Engineer: The target is a globin from Actinomycetota, with this sequence: MTSLPFHPTGPDRSFYDRVGGRATFERLVREFYRGVAEDPLLRPMYPEEDLEGAIQRLTGFLEQYWGGPTTYSQERGHPRLRMRHLPFRVDFAARDAWLAHMRAAVDALQADGTLSPADEHQLWDYLERAAHAMVNAPSAP

The starting design is a 63-residue minibinder: SYEDMSDEEILEEFFEILEEFPDADSPSDKLGLMFIMAGSIEDIERIGEVLRKYYEKNYWENR

Co-folded model of the target and the binder:
């Protein structure tokens, strides 16, 4: 298979630039977190009282993957041994809820014309496969 | 590329990156750390498989 960048662009533009840069990714993430904030399954899995930090982190993670700046890699906090055994428990129900909120966020961007049908397919295929990859626990009892 | 790395090497890299994000503690943070590591969706899928096995062995099977 190819060793080219994950998101080949049209003539001389990355996916990031094509869809509107950071503003688009931040809007996607804010729409996603609007759903998470009201979800009784997912909300407890996000320990912060104010989700602004989580919004900025996910926006940075996504934009870097899609060809944007690597700003978050340069804003390292203090090095500290994190408890390596601390689980990010994600089962099938959490995955499905996560995807439902991402679906709604992608729909919002498509509805206002921010994402072309082709860009929407590329982004959604990635998000769906990534969410399946994050599952690390069996079904809840 | 992660296709040539052992599971242990992948785990070590994941936990090294996690130490740089002390506030990371949610499903979206887990994915974000995988995004930092990955150059492709196939990388994300390999990393996810390795993490799933690690967590299954170390947290869900041992109470």
């Amino acid at each position: 298979m190819t060793s080219l960048p994950f998101h080949p662009t049209g003539p001389d533009r990355s996916f990031y630039d094509r869809v509107g840069g950071r503003a688009t990714f931040e809007r996607l993430v804010r729409e996603f977190y609007r759903g998470v904030a009201e979800d009784p399954l997912l909300r407890p899995m996000y320990p912060e009282e104010d989700l602004e930090g989580a919004i900025q982190r996910l926006t940075g993670f996504l934009e870097q993957y899609w060809g944007g700046p690597t700003t978050y890699s340069q804003e390292r906090g203090h090095p500290r041994l994190r408890m390596r055994h601390l689980p990010f428990r994600v089962d099938f129900a959490a995955r499905d809820a996560w995807l439902a909120h991402m679906r709604a966020a992608v729909d919002a961007l498509q509805a206002d014309g921010t994402l072309s049908p082709a860009d929407e397919h590329q982004l959604w295929d990635y998000l769906e496969r990534a969410a399946h990859a994050m599952v690390n626990a069996p079904s809840a009892p | 590329s992660y296709e040539d790395m052992s599971d242990e090497e992948i785990l070590e890299e994941f936990f090294e990156i996690l130490e740089e994000f002390p506030d990371a503690d949610s499903p979206s943070d887990k994915l974000g750390l995988m995004f930092i590591m990955a150059g492709s969706i196939e990388d994300i899928e390999r990393i996810g498989e390795v993490l799933r096995k690690y967590y299954e062995k170390n947290y869900w099977e041992n109470r």

How does it sit?

Analyst: The structures and binding effects are all computed rather than measured, so they may be mistaken. The binder's second helix lies at the centre, with L31 against the target's W98, A130 and M134, and F35 against its F61, L62, Y126 and A130. Binder S28 hydrogen-bonds to target Y46 and W98, and binder D29 forms a salt bridge with target R57. The first helix and following loop add contacts, while the third helix pairs E42 and E45 with target R129.

Engineer: What does E to D at position 20 of the binder do?

Analyst: The modelled interaction is about the same. In the first helix, E20 only grazes target R76 and G77, and the shorter aspartate has no lasting contact, so there seems little to lose. The start remains the working design.

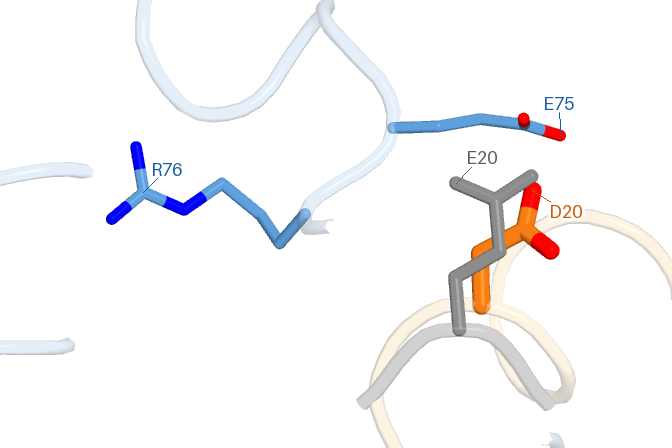
E to D at position 20 near target E75 and R76, with the old side chain gray, the new one orange and target residues blue. Throughout, dashed lines are the polar contacts of just the one model drawn; a bond that most other predictions lack is treated as absent in the text.

Engineer: And D to N at position 25?

Analyst: The modelled interaction gets stronger, and this becomes the working design. The loop residue stays against target P47 but loses its charge and its salt bridge to target R82. Elsewhere, binder R52 gains a hydrogen bond to the backbone of target H132, while binder Y59 loses one to that of target R84. These exchanges don't clearly explain the gain.

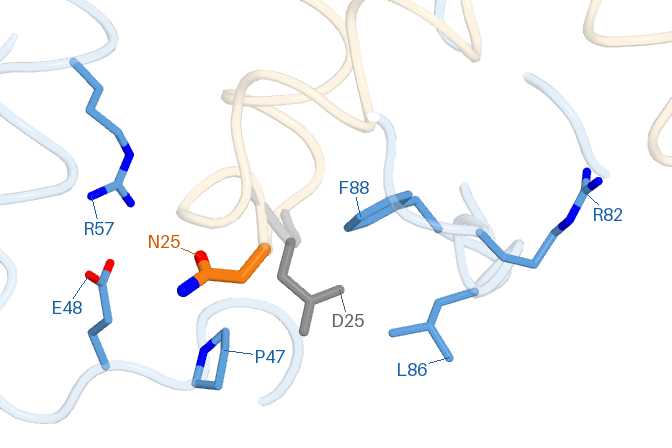
D to N at position 25, with target P47, E48 and R82.

Engineer: What about S to M at position 26 with R to M at position 52?

Analyst: The modelled interaction gets far weaker. Loop residue S26 rests on target Y46, and binder R52 hydrogen-bonds to the backbone of target H132 and V135, which methionine's side chain cannot do. The new design has no reliable placement, and either substitution could be responsible.

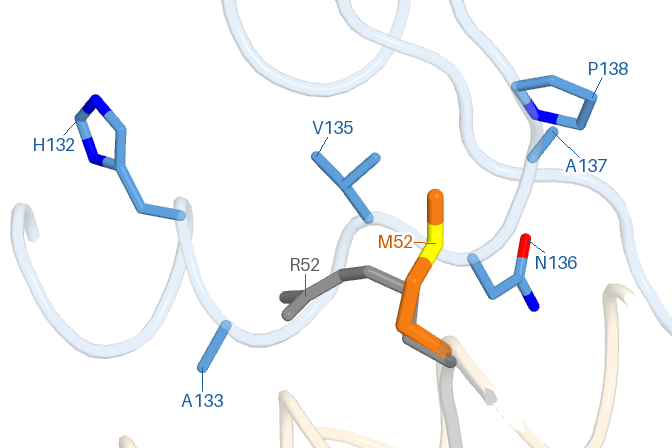
R to M at position 52, with target H132, V135 and N136.

Engineer: How does F to L at position 15 fare?

Analyst: It leaves the modelled interaction essentially unchanged and isn't kept. This first-helix position is marginal in the working design: phenylalanine brushes target H85, and leucine brushes target L86.

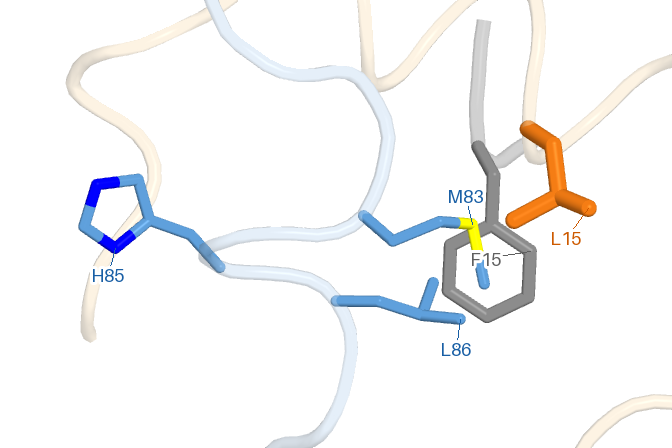
F to L at position 15, with target M83, H85 and L86.

Engineer: And E to R at position 16 with D to V at position 23?

Analyst: The modelled interaction holds about level, so neither is kept. Position 16 has no steady contact either way. In the loop, D23 lies against target R57, whereas valine only skims target R80 and L81. The binder shifts, its E20 gaining a salt bridge to target R76 as its F35 leaves target L62 and Y126, so gains may offset losses.

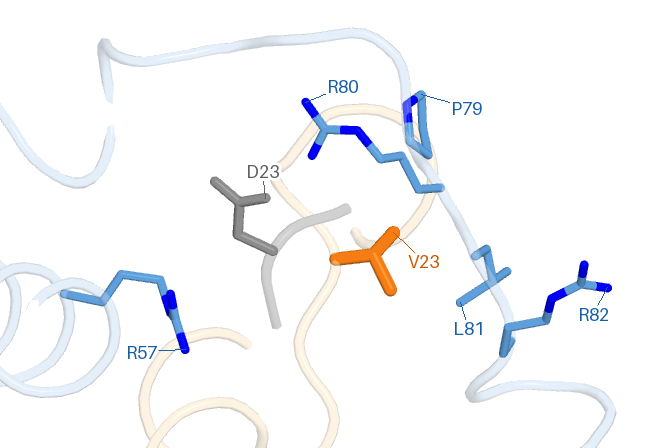
D to V at position 23, with target R57, R80 and L81.

Engineer: What happens with N to M at position 25 and L to I at position 31?

Analyst: This pair makes the modelled interaction weaker. Methionine keeps target P47 and adds L86, but isoleucine loses target A130, and binder F35 comes off target F61. Isoleucine branches closer to the backbone than leucine and may fit less well, though its effect isn't isolated.

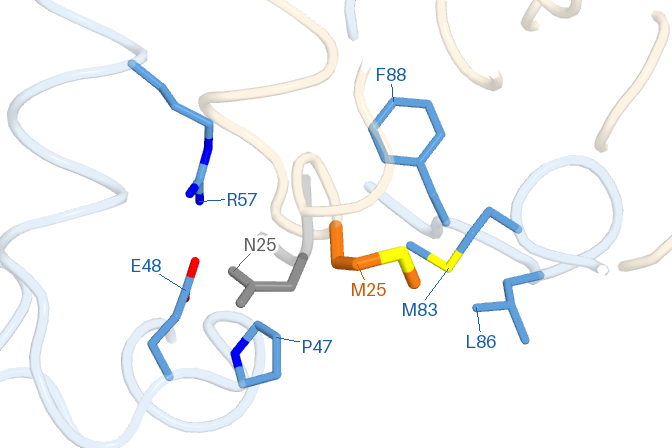
N to M at position 25, with target P47, E48 and L86.

Engineer: What about W to Y at position 60?

Analyst: There is little change in the modelled interaction, and W60 stays. At the end of the third helix, tryptophan touches target P87, R89 and N136 through P138, and hydrogen-bonds to the N136 backbone. Tyrosine holds none of this, which suggests those contacts contribute little, although a new one between binder E16 and target P79 may compensate.

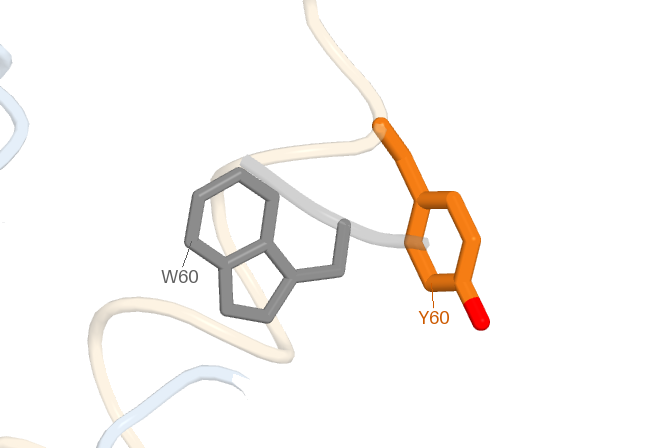
W to Y at position 60, with the old binder laid onto the new pose and no target residue near enough to draw.

Engineer: And S to F at position 26?

Analyst: The modelled interaction gets weaker. The ring meets target M45 in place of Y46, while binder I36 and I44 lose target Q64 and Y65 respectively. A bulky residue in this loop probably disturbs how the helices sit.

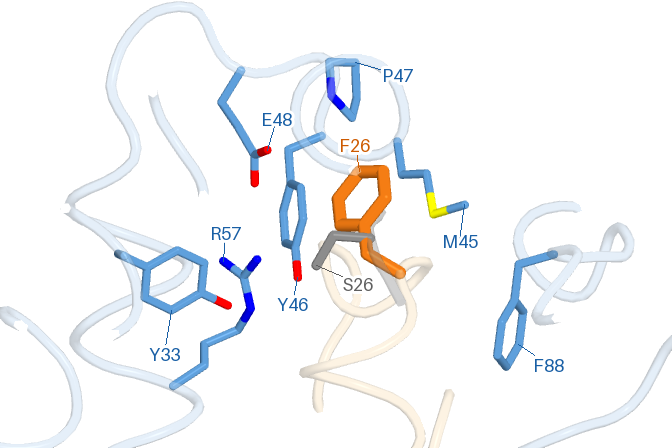
S to F at position 26, with target M45, Y46 and P47.

Engineer: How about P to D at position 27 with S to D at position 28?

Analyst: The modelled interaction becomes much weaker, with no dependable pose. In the working design, P27 opens the second helix against target M45, Y46 and V90, and S28 bonds to target Y46 and W98. Burying adjacent negative charges in such nonpolar surroundings is probably costly.

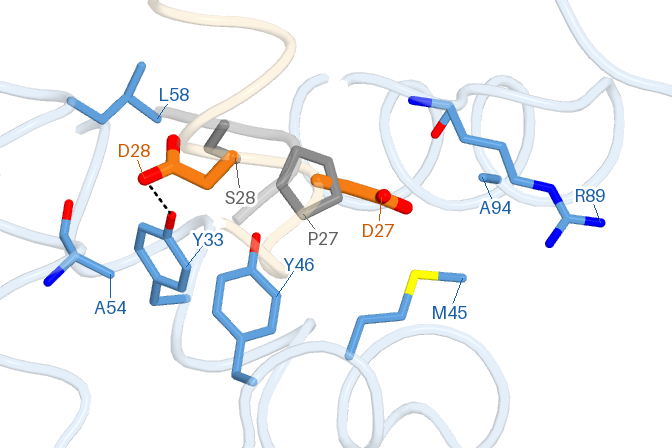
P to D at position 27 and S to D at position 28, with target Y33, M45 and Y46.

Engineer: What does Y to M at position 55 do?

Analyst: It weakens the modelled interaction. This third-helix tyrosine lies against target P87 and N136; methionine keeps N136 but trades P87 for F88. Aromatic rings stack well on proline, which may be what is missed.

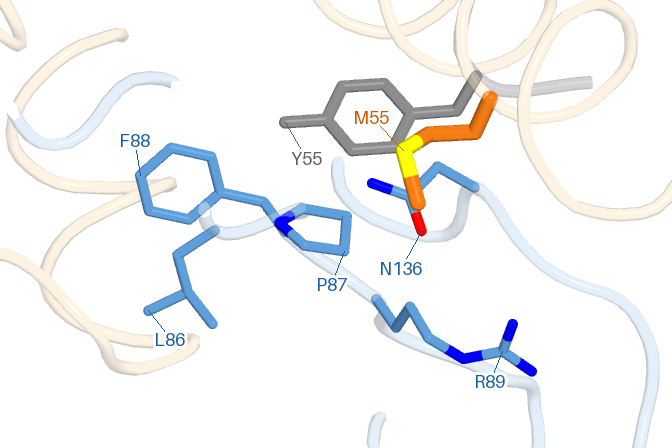
Y to M at position 55, with target P87, F88 and N136.

Engineer: And L to F at position 31?

Analyst: The modelled interaction comes out weaker. Phenylalanine keeps leucine's partners and adds target L127 and A131, but binder F35 loses target F61 and binder I44 loses target Y126. The larger ring may win its contacts by displacing its neighbours.

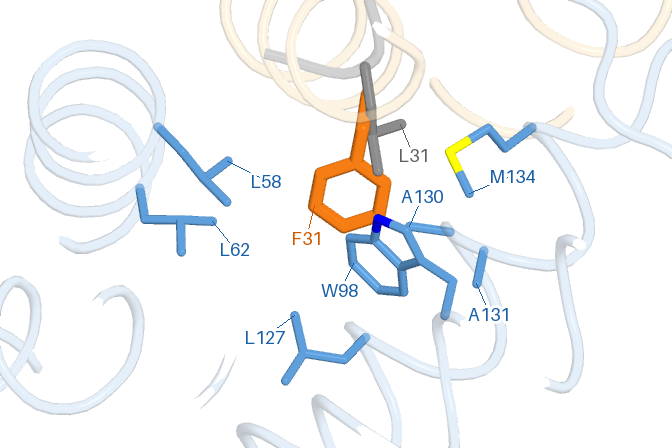
L to F at position 31, with target W98, L127, A130, A131 and M134.

Engineer: What about A to L at position 24 with S to Q at position 26?

Analyst: Together they give a weaker modelled interaction. Alanine hardly reaches target F88, whereas leucine meets target F61. Glutamine leaves target Y46 for P47 and a hydrogen bond to E48. Binder P27 also loses target Y46 and V90, consistent with position 26 needing to be small, though leucine may share the blame.

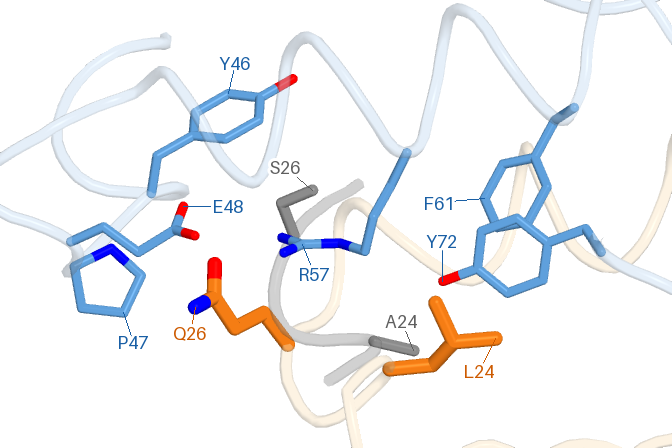
A to L at position 24 and S to Q at position 26, with target Y46, E48 and F61, and the old binder laid onto the new pose.

Engineer: And D to E at position 29 with Y to I at position 55?

Analyst: The modelled interaction gets far weaker, and the binder can't be placed with confidence. Glutamate lengthens the side chain that pairs with target R57, and isoleucine removes the ring beside target P87 and N136. Either might matter, but there are no trustworthy new contacts to judge by.

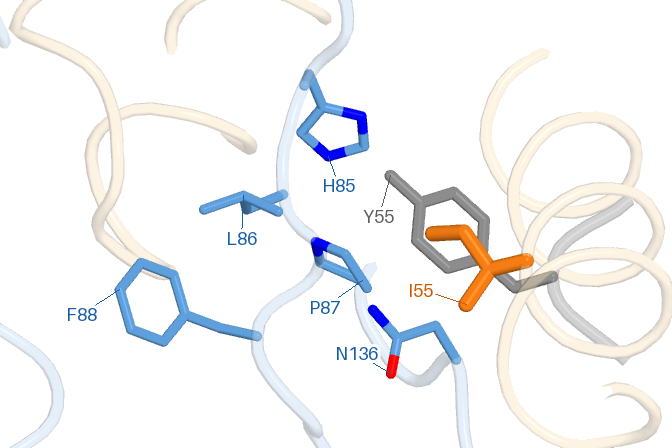
Y to I at position 55, with target P87, F88 and N136.

Engineer: What comes of E to D at position 19 with F to D at position 35?

Analyst: The modelled interaction gets stronger, and both join N25 in the working design. In the first helix, position 19 keeps target L81 but loses M83 and a salt bridge to R80. Position 35 gives up its hydrophobic contacts to lie against target Y65 and hydrogen-bond to target Y126. Tyrosine's hydroxyl is a good partner for a carboxylate, which may explain the gain, but neither substitution can be credited alone.

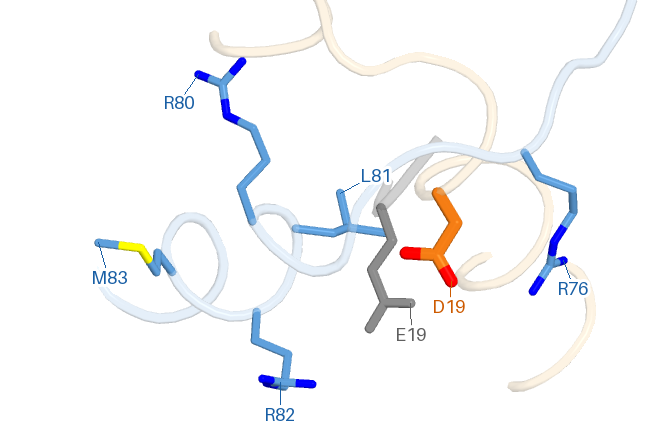
E to D at position 19, with target R80, L81 and M83.

Engineer: How about D to E at position 29 with G to S at position 32?

Analyst: That design's modelled interaction is far weaker. Glutamate still pairs with target R57, and serine lightly touches target L58 as well as glycine's neighbour, target F61. However, binder M34, I44 and Y59 lose target A133, Y65 and H85 respectively. Extra bulk on the second helix may keep the binder from settling.

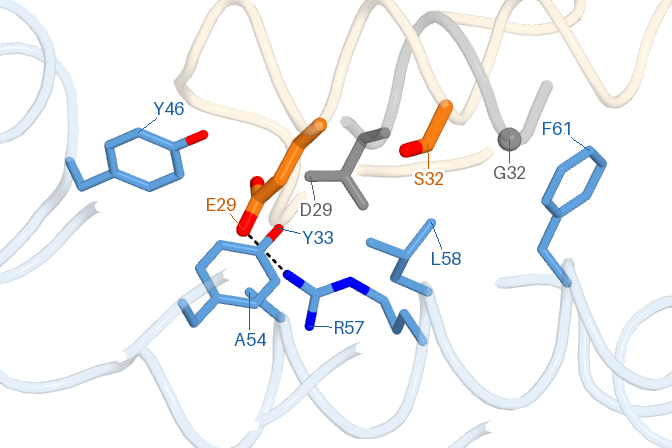
D to E at position 29 and G to S at position 32, with target R57, L58 and F61.

Engineer: And G to S at position 39 with E to Q at position 56?

Analyst: The modelled interaction grows stronger, so the working design takes both. Loop position 39 loses its faint contact with target L4 and P5, and third-helix position 56 just brushes target N136 before and after. Binder Y55 takes over from W60 against target R89. The substituted residues' own contacts don't explain the result.

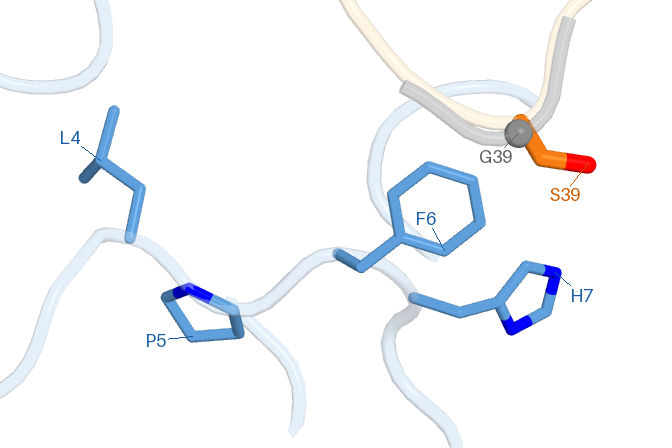
G to S at position 39, with target L4, P5, F6 and H7.

Engineer: What about S to D at position 28 with K to I at position 30?

Analyst: The modelled interaction stays roughly as it is, and neither is kept. Aspartate retains the hydrogen bonds to target Y46 and W98 and adds Y33. Isoleucine keeps target F88 and gains L86, but loses lysine's contact and backbone hydrogen bond with target M134, and the binder shifts. Aspartate is thus tolerated at 28 here, hinting that replacing P27 matters in the earlier double aspartate design.

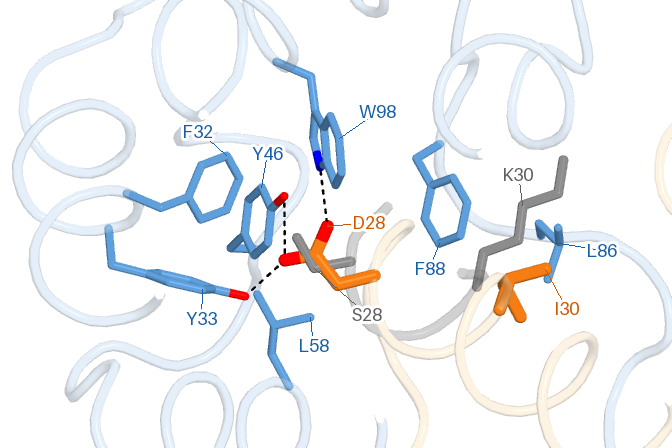
S to D at position 28 and K to I at position 30, with target Y33, Y46, F88 and W98.

Engineer: Which design is best overall?

Analyst: The one carrying E to D at position 19, D to N at 25, F to D at 35, G to S at 39 and E to Q at 56. Its modelled interaction is far stronger than the start's, and its interface is confidently predicted. Its sequence is: SYEDMSDEEILEEFFEILDEFPDANSPSDKLGLMDIMASSIEDIERIGEVLRKYYQKNYWENR

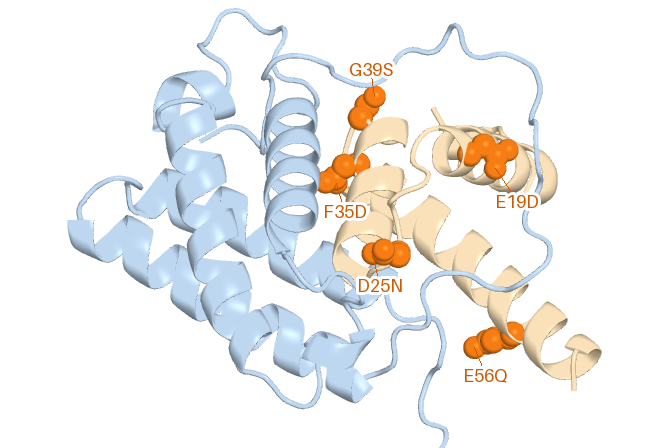
The final complex, with the target pale blue, the binder pale orange and side chains that differ from the start as orange spheres.

Engineer: So what does this target want from a binder?

Analyst: The predictions favor a closely fitted second helix: proline at 27 against target M45, Y46 and V90, a small hydrogen-bonding residue at 28 for target Y46 and W98, aspartate at 29 for target R57, and leucine at 31 against target W98, A130 and M134. They also favor neutral asparagine at 25 and, alongside aspartate at 19, aspartate at 35 facing target Y126. On the third helix, tyrosine is preferred at 55, and the best design retains arginine at 52 for the target backbone and acids at 42 and 45 for target R129. Binder positions 15, 20 and 60 tolerate the substitutions tried.

The predictions disfavor bulk at binder position 26 and phenylalanine at 31. Aspartate at 27, glutamate at 29 and serine at 32 also look risky, though each appears only in a pair. Around this core, preserving the fit seems to count for more than adding contacts.